The target is a bacterial helix-turn-helix domain-containing protein.

Target sequence: METNFTPSEALASHNQQIFPPLESVTRPTVPTDAAAFYLNRRPQTLRAWACLENGALRPVRINGRLAWNVSEIRNLLSGGE

Starting minibinder sequence: SLKEKAKKLVEDFLFDEDVDPSEIDEKDFEELLEPAEKLVKALMEAGGSDEATAELYEEFLREARKILRRMRRRQ

The two are predicted to dock like this:
């Protein structure tokens, strides 16, 4: 499985958005942009899941910011292991 | 409730923009609630594809960012 890294980030003011390989992540959570990248989804989709509480994942809020559980992301990517 | 979801949506937007919701004017927060409520209603009704969801969210973001820019100019 390949990560979907696109040059569209080059149109932002800072053009290198680098996410480490998911298998190397040791933190229990990641922010919305990272979670969306790993799931090959738009960040807005994850924000809607947070709002409606009806999506494939539920986030937590740490100091007000959405945080997404890495073990749940891995589970989704493996087809619900 | 719709209002509670809209408040959380506004707070999430503000935190993403590096704005502490407790530090903005009550009137500005209320102004953000209107497009947020529209978004929450639309998301509930759509039940739909990731593309439809993203389009609805982008409409909210356009309106919310205009409000935020006006707020910042008054500072």
């Amino acid at each position: 499985m390949e990560t979907n890294f696109t040059p569209s980030e080059a149109l932002a003011s800072h053009n290198q958005q680098i996410f480490p390989p998911l298998e190397s992540v040791t933190r229990p959570t990641v922010p919305t942009d990272a979670a969306a990248f790993y799931l090959n989804r738009r960040p807005q989709t994850l924000r809607a899941w947070a709002c409606l509480e009806n999506g494939a994942l539920r986030p937590v809020r740490i100091n007000g910011r959405l945080a997404w559980n890495v073990s749940e992301i891995r589970n989704l990517l493996s087809g619900g292991e | 409730s719709l209002k509670e979801k809209a408040k959380k949506l506004v707070e999430d937007f503000l935190f993403d923009e590096d704005v502490d919701p407790s530090e903005i004017d009550e009137k500005d927060f209320e102004e953000l609630l209107e497009p947020a409520e529209k978004l929450v209603k639309a998301l509930m009704e759509a039940g739909g594809s990731d593309e439809a969801t993203a389009e609805l969210y982008e409409e909210f973001l356009r309106e919310a960012r205009k409000i935020l820019r006006r707020m910042r100019r008054r500072q």

All structures and binding outcomes described here come from computation, not from experiment.

The first mutant combines K8Q, F15G and A54H, and its predicted effect on binding is, in a word, neutral. Binder Gln8 rests against target Arg61, where Lys8 had brought two positive charges together. Binder Gly15 gives up the packing of Phe15 on target Gly64 and its backbone hydrogen bond to target Arg65, while His54, like the alanine it replaces, contacts target Arg42. Gains and losses may cancel, and the starting design remains the baseline.

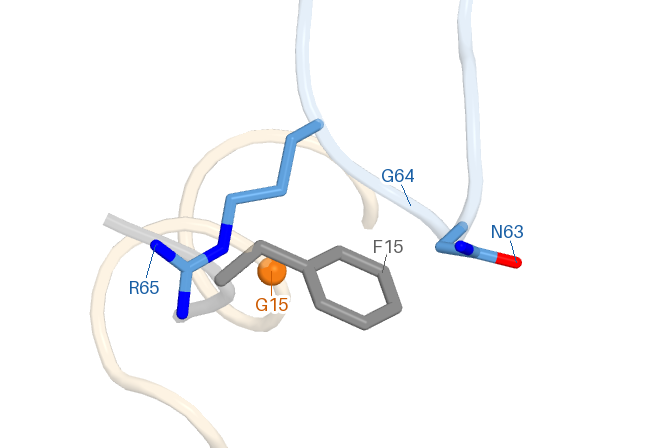
F15G beside target Asn63, Gly64 and Arg65, with the old side chain in gray, the new residue in orange and target residues in blue. Dashes in these pictures mark polar contacts in a single prediction; the discussion ignores those that don't recur across predictions.

If K8M, L9K and V40D are tested together, they are expected to come out far behind the baseline. Binder Met8 only grazes target Arg61. Binder Lys9 still lies against target Cys51, and position 40 stays at the edge of that contact, but both now carry a charge in place of a hydrophobic group. The cost of partly burying these charges may outweigh a new hydrogen bond from binder Asp50 to target Trp49.

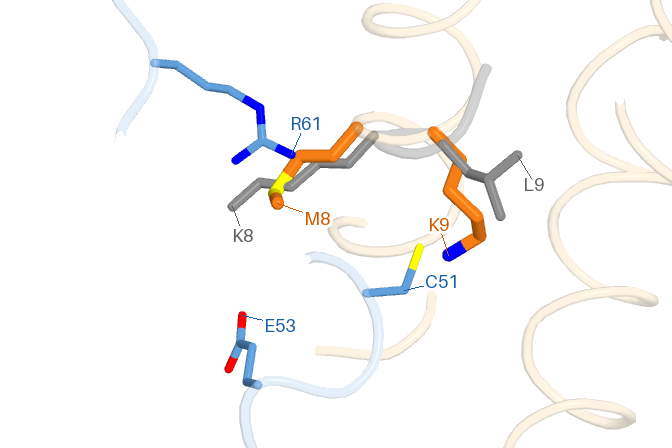
K8M and L9K with target Cys51, Glu53 and Arg61.

With E58R, the binder is predicted to bind the target less well. Glu58, in binder helix 3, hydrogen-bonds to target Gln44, whereas the arginine finds no stable partner. The binder shifts, gaining helix 1 contacts with target Cys51 and Arg47 but losing others, including those with target Leu52 and Arg42. A positive charge probably sits poorly beside this arginine-rich surface.

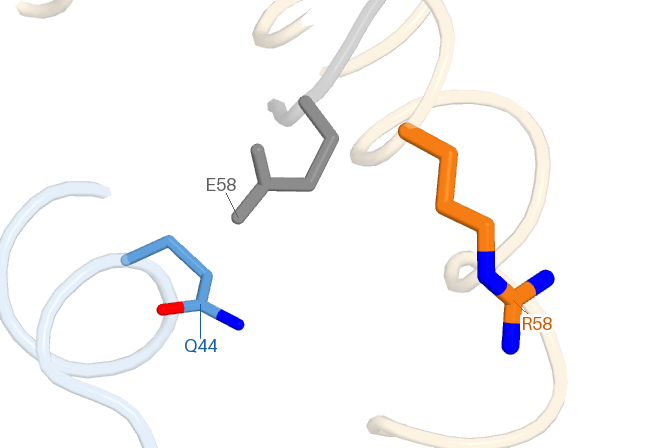
E58R with target Gln44.

In modelled binding, the mutant carrying K8W, L9M and D50H greatly underperforms the baseline. Binder Trp8 lies across target Cys51 and Glu53, and Met9 preserves the leucine's contact with that cysteine. Binder His50 touches target Gln44 and Thr45 but lacks the aspartate's salt bridge to target Arg41, and binder Ala54 and Tyr57 lose packing as well. A loosened helix 3 is a plausible cause, although no single substitution can be blamed.

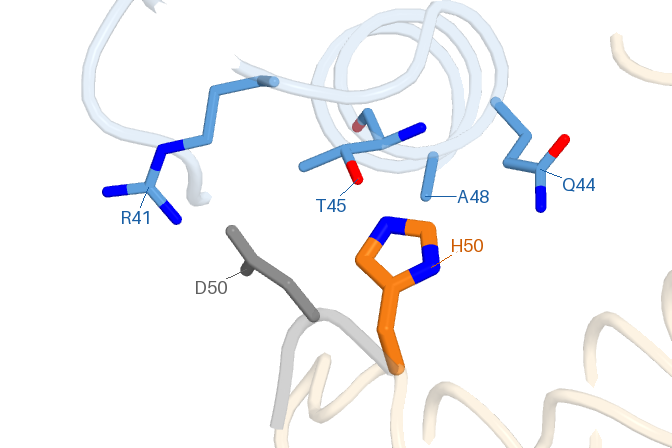
D50H with target Arg41, Gln44, Thr45 and Ala48.

Introduced together, K8E and D12Q are a predicted setback for binding. The salt bridge to target Arg61 moves from binder position 12 to position 8, one helical turn away, while binder Gln12 keeps the packing against target Leu66. Although the like-charge pairing is gone, the relocated bridge appears not to make up for the original one.

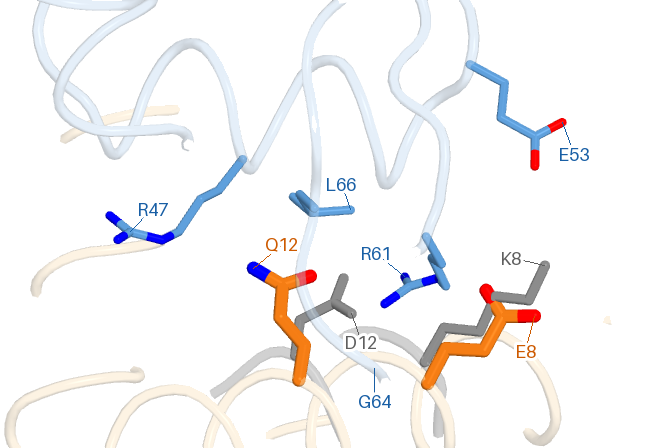
D12Q and K8E with target Arg47, Glu53, Arg61, Gly64 and Leu66.

Computation places the mutant with F15N and D50H below the baseline. Binder Asn15 retains the contacts of the phenylalanine and adds a hydrogen bond to the backbone of target Gly64. Binder His50 rests against target Arg41 and Trp49 without forming a salt bridge. The missing charge pair is the more visible loss, but removing the aromatic ring may also contribute.

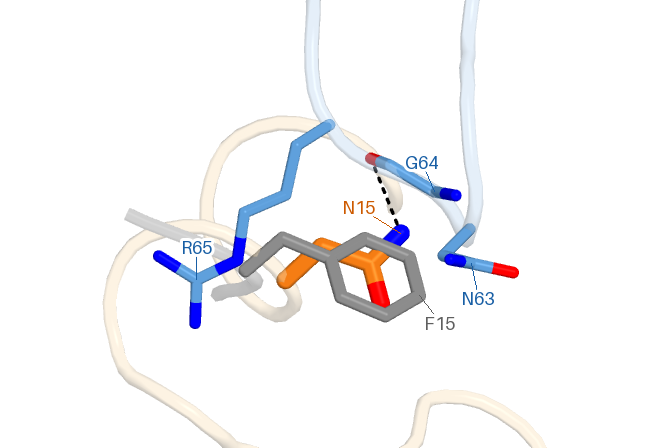
F15N with target Asn63, Gly64 and Arg65.

For F15G alone, the one-word prediction is worse. Glycine hardly reaches target Gly64 and Arg65, and the binder shifts, losing contacts as distant as that of its Leu43 with target Leu52. The phenylalanine may anchor the end of helix 1, and glycine also tends to destabilize helices. This result suggests that K8Q, A54H or both compensate in the first mutant.

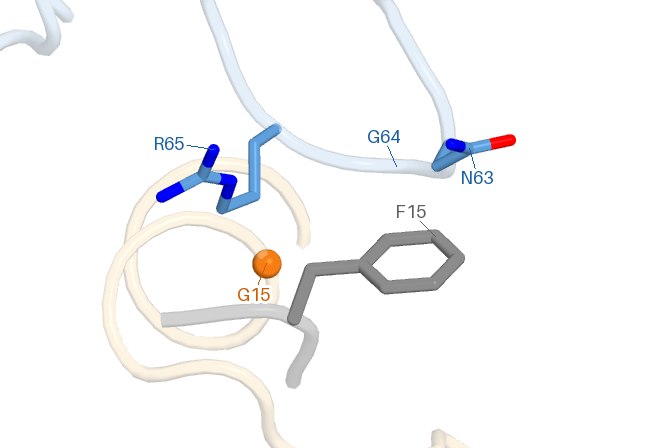
F15G with target Asn63, Gly64 and Arg65.

A test of F15Y, D16N and M44F together should, by prediction, leave them behind the baseline. Binder Tyr15 still covers target Gly64 but loses the backbone hydrogen bond to target Arg65, and neutral Asn16 gives up the binder's salt bridge to target Arg47. Closer packing of binder Phe44 against target Leu52 apparently does not repay these polar losses.

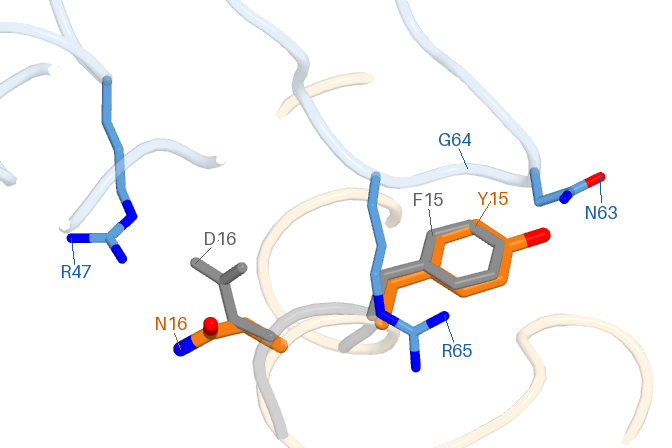
F15Y and D16N with target Arg47, Asn63, Gly64 and Arg65.

If K5A, E51D and Y57M are made, the binder is predicted to bind better. Binder Asp51 forms a salt bridge with target Arg42, where the glutamate had no lasting contact, and flexible Met57 covers the same target residues as the tyrosine: Gln44, Arg47 and Ala48. Binder Ala5 loses a hydrogen bond to the backbone of target Cys51, but binder Lys8 and Met44 settle against target Cys51 and Leu52, respectively. The new bridge may help, though its effect is not isolated. All three substitutions enter the baseline.

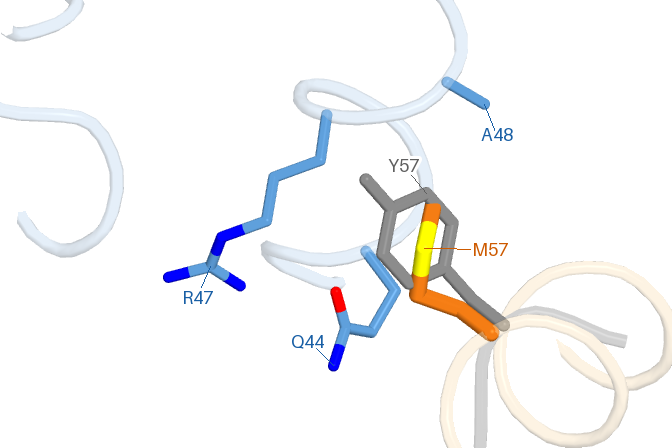
Y57M with target Gln44, Arg47 and Ala48.

The predicted binding of the L43Y mutant falls short of this new baseline. In binder helix 2, the tyrosine keeps the contact with target Leu52 and adds a hydrogen bond to target Asn54. Elsewhere, binder Met44, Asp50 and Asp51 lose interactions with target Leu52, Thr45 and Arg42, respectively. The larger ring seems to gain its local bond at the expense of the wider fit.

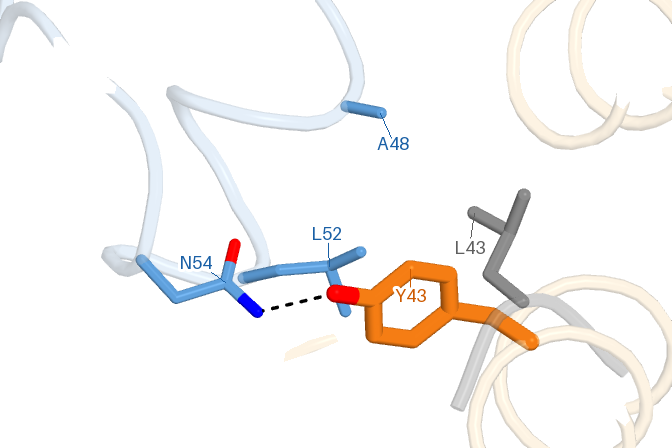
L43Y with target Ala48, Leu52 and Asn54.

In this binder, D18Q, D50I and D51E amount to a large computed setback. Each substitution costs a salt bridge: Gln18 scarcely meets target Arg65, Ile50 keeps target Thr45 but loses Arg41, and Glu51 no longer holds target Arg42. Binder Glu58 picks up that last arginine but releases target Gln44. The combined loss of charge pairing probably explains the size of the drop.

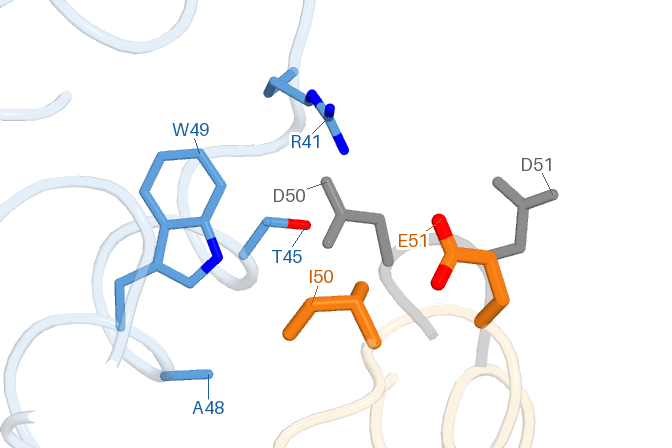
D50I and D51E with target Arg41, Thr45, Ala48 and Trp49, the old binder superimposed on the new pose.

Modelling A54W against the target puts it far below the baseline. The tryptophan touches target Arg42 and Gln44 just as the alanine does, so the contacts do not explain the result. Its double ring may be difficult to accommodate, but histidine appears here in a neutral mutant, which argues against a strict need for alanine.

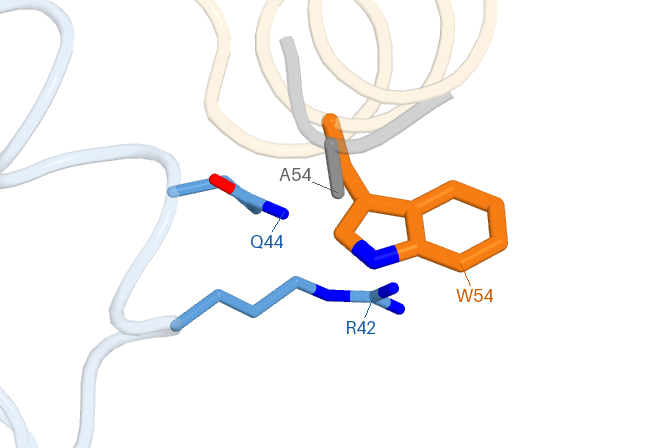
A54W with target Arg42 and Gln44.

Summed up in a word, the prediction for D16E with D50Y is worse. Binder Glu16 keeps the salt bridge to target Arg47 and adds a hydrogen bond to target Thr32. Binder Tyr50 leans on target Arg41 and Trp49, forfeiting both the salt bridge and the hydrogen bond to target Thr45, and neighbouring Asp51 loses its bridge to target Arg42. The losses cluster around binder position 50, making it the likelier cause.

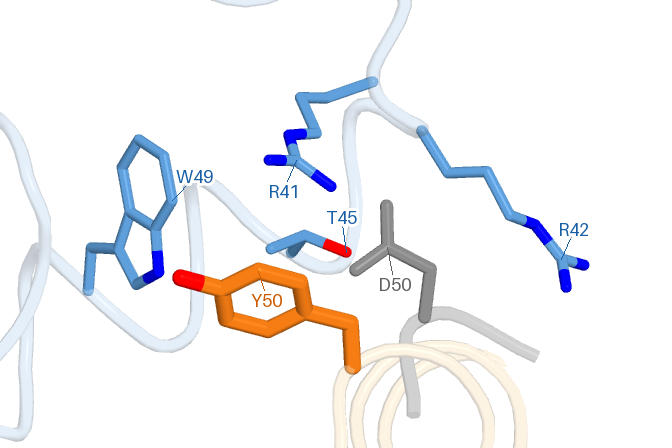
D50Y with target Arg41, Arg42, Thr45 and Trp49.

If K8R is tested, it is expected to come out ahead of the baseline. Binder Lys8 already contacts target Cys51 and pairs with target Glu53. Arginine keeps both interactions, packs against the glutamate and adds a hydrogen bond to the cysteine's backbone. Its broad guanidinium group offers more hydrogen-bond donors, which apparently outweighs the nearby positive charge of target Arg61. K8R is carried forward.

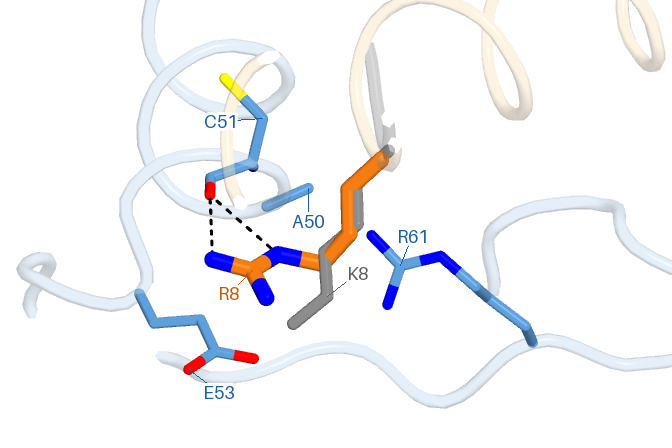
K8R with target Ala50, Cys51, Glu53 and Arg61.

With D16E and D50E, the binder is predicted to hold the target more tightly. Both acids lengthen by one methylene group and keep their salt bridges, Glu16 to target Arg47 and Glu50 to target Arg41. Binder Glu50 loses the hydrogen bond to target Thr45 but now also packs along its partner arginine, and binder Glu55 gains a bridge to target Arg42. The contrast with the earlier pairing of D16E and D50Y suggests that charge at position 50 matters. Both substitutions join the baseline.

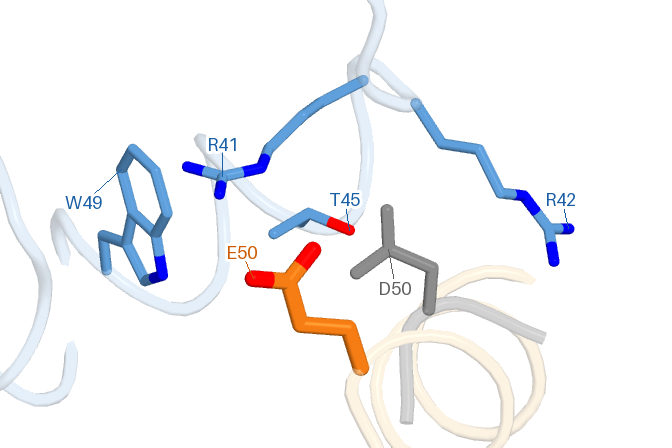
D50E with target Arg41, Arg42, Thr45 and Trp49.

The E58M mutant underperforms the baseline in computed binding. Methionine still lies against target Gln44 but does not reproduce the glutamate's hydrogen bond. Binder Glu55 also loses its bridge to target Arg42, and binder Glu50 its packing on target Arg41. Together with E58R, this suggests that the position needs a good hydrogen-bond acceptor or a negative charge.

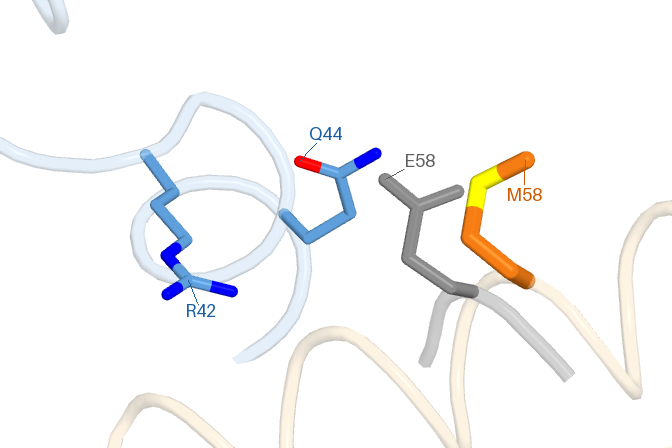
E58M with target Arg42 and Gln44.

Introducing A5G, A54V and E58W is a major setback for predicted binding. Binder Gly5 remains marginal to the interface, Val54 loses the alanine's contacts with target Arg42 and Gln44, and Trp58 exchanges the hydrogen bond to target Gln44 for a glancing contact with that arginine. The binder shifts, and its Arg8 loses hold of target Cys51. Added bulk on helix 3 may drive the movement, although a glycine in helix 1 could contribute.

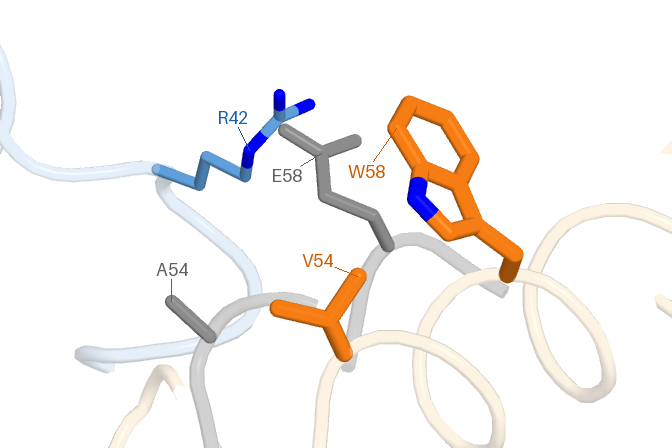
E58W and A54V with target Arg42, the old binder superimposed on the new pose.

Evaluated on the current baseline, F15G ranks below it in predicted binding. Contact with target Gly64 and Arg65 again nearly vanishes, and binder Glu16 trades its salt bridge with target Arg47 for a hydrogen bond to the backbone of target Leu66. A loss in two backgrounds supports the inference that Phe15 helps to position this end of helix 1.

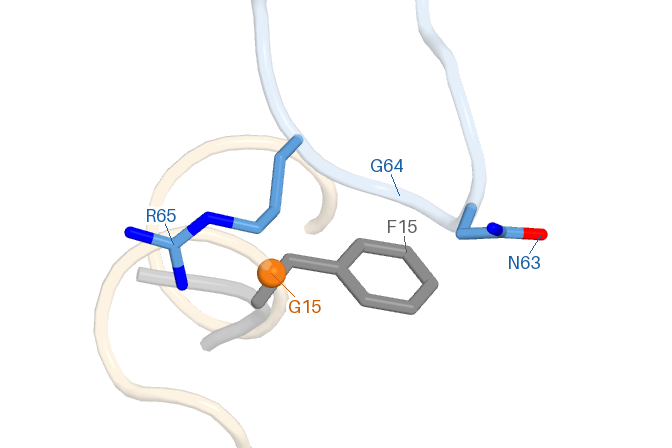
F15G with target Asn63, Gly64 and Arg65.

The best design carries K5A, K8R, D16E, D50E, E51D and Y57M. It is predicted to bind far better than the starting design, and its interface is modelled with confidence.

Final sequence: SLKEAAKRLVEDFLFEEDVDPSEIDEKDFEELLEPAEKLVKALMEAGGSEDATAELMEEFLREARKILRRMRRRQ

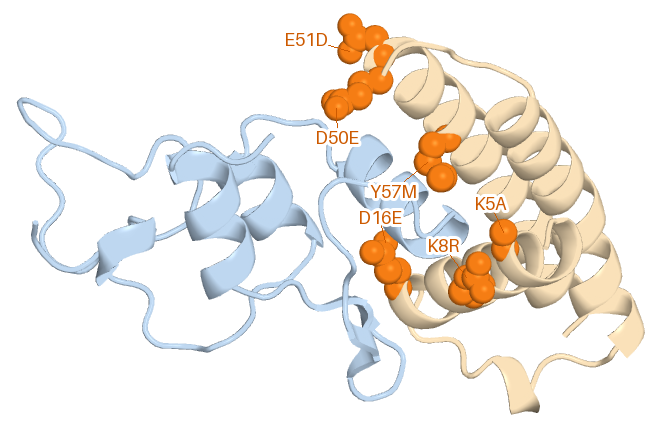
The whole final complex, with the target in pale blue, the binder in pale orange and side chains that differ from the start as orange spheres.

The predictions favor a binder that meets the target's arginines with acidic side chains. Binder Asp12 pairs with target Arg61, Glu16 with target Arg47, Asp18 with target Arg65, Glu50 with target Arg41 and Glu55 with target Arg42. Glutamate is also preferred at binder position 58, where it hydrogen-bonds to target Gln44. The exception to this acidic pattern is binder position 8, where arginine engages target Glu53 and the backbone of Cys51.

The favored packing comes mostly from nonpolar side chains of modest size: binder Leu9 on target Cys51, binder Leu43 and Met44 on target Leu52, binder Ala54 beside target Arg42 and Gln44, and binder Met57 across target Gln44, Arg47 and Ala48. Binder Phe15 supplies a ring to cover target Gly64.

On the evidence of single substitutions, the binder should avoid glycine at position 15, tyrosine at 43, tryptophan at 54, and arginine or methionine at 58. Combined substitutions argue, less directly, against placing charges at positions 9 and 40 and against neutralizing the acids at 12, 16, 18 and especially 50, where every mutant lacking the negative charge is predicted to bind less well.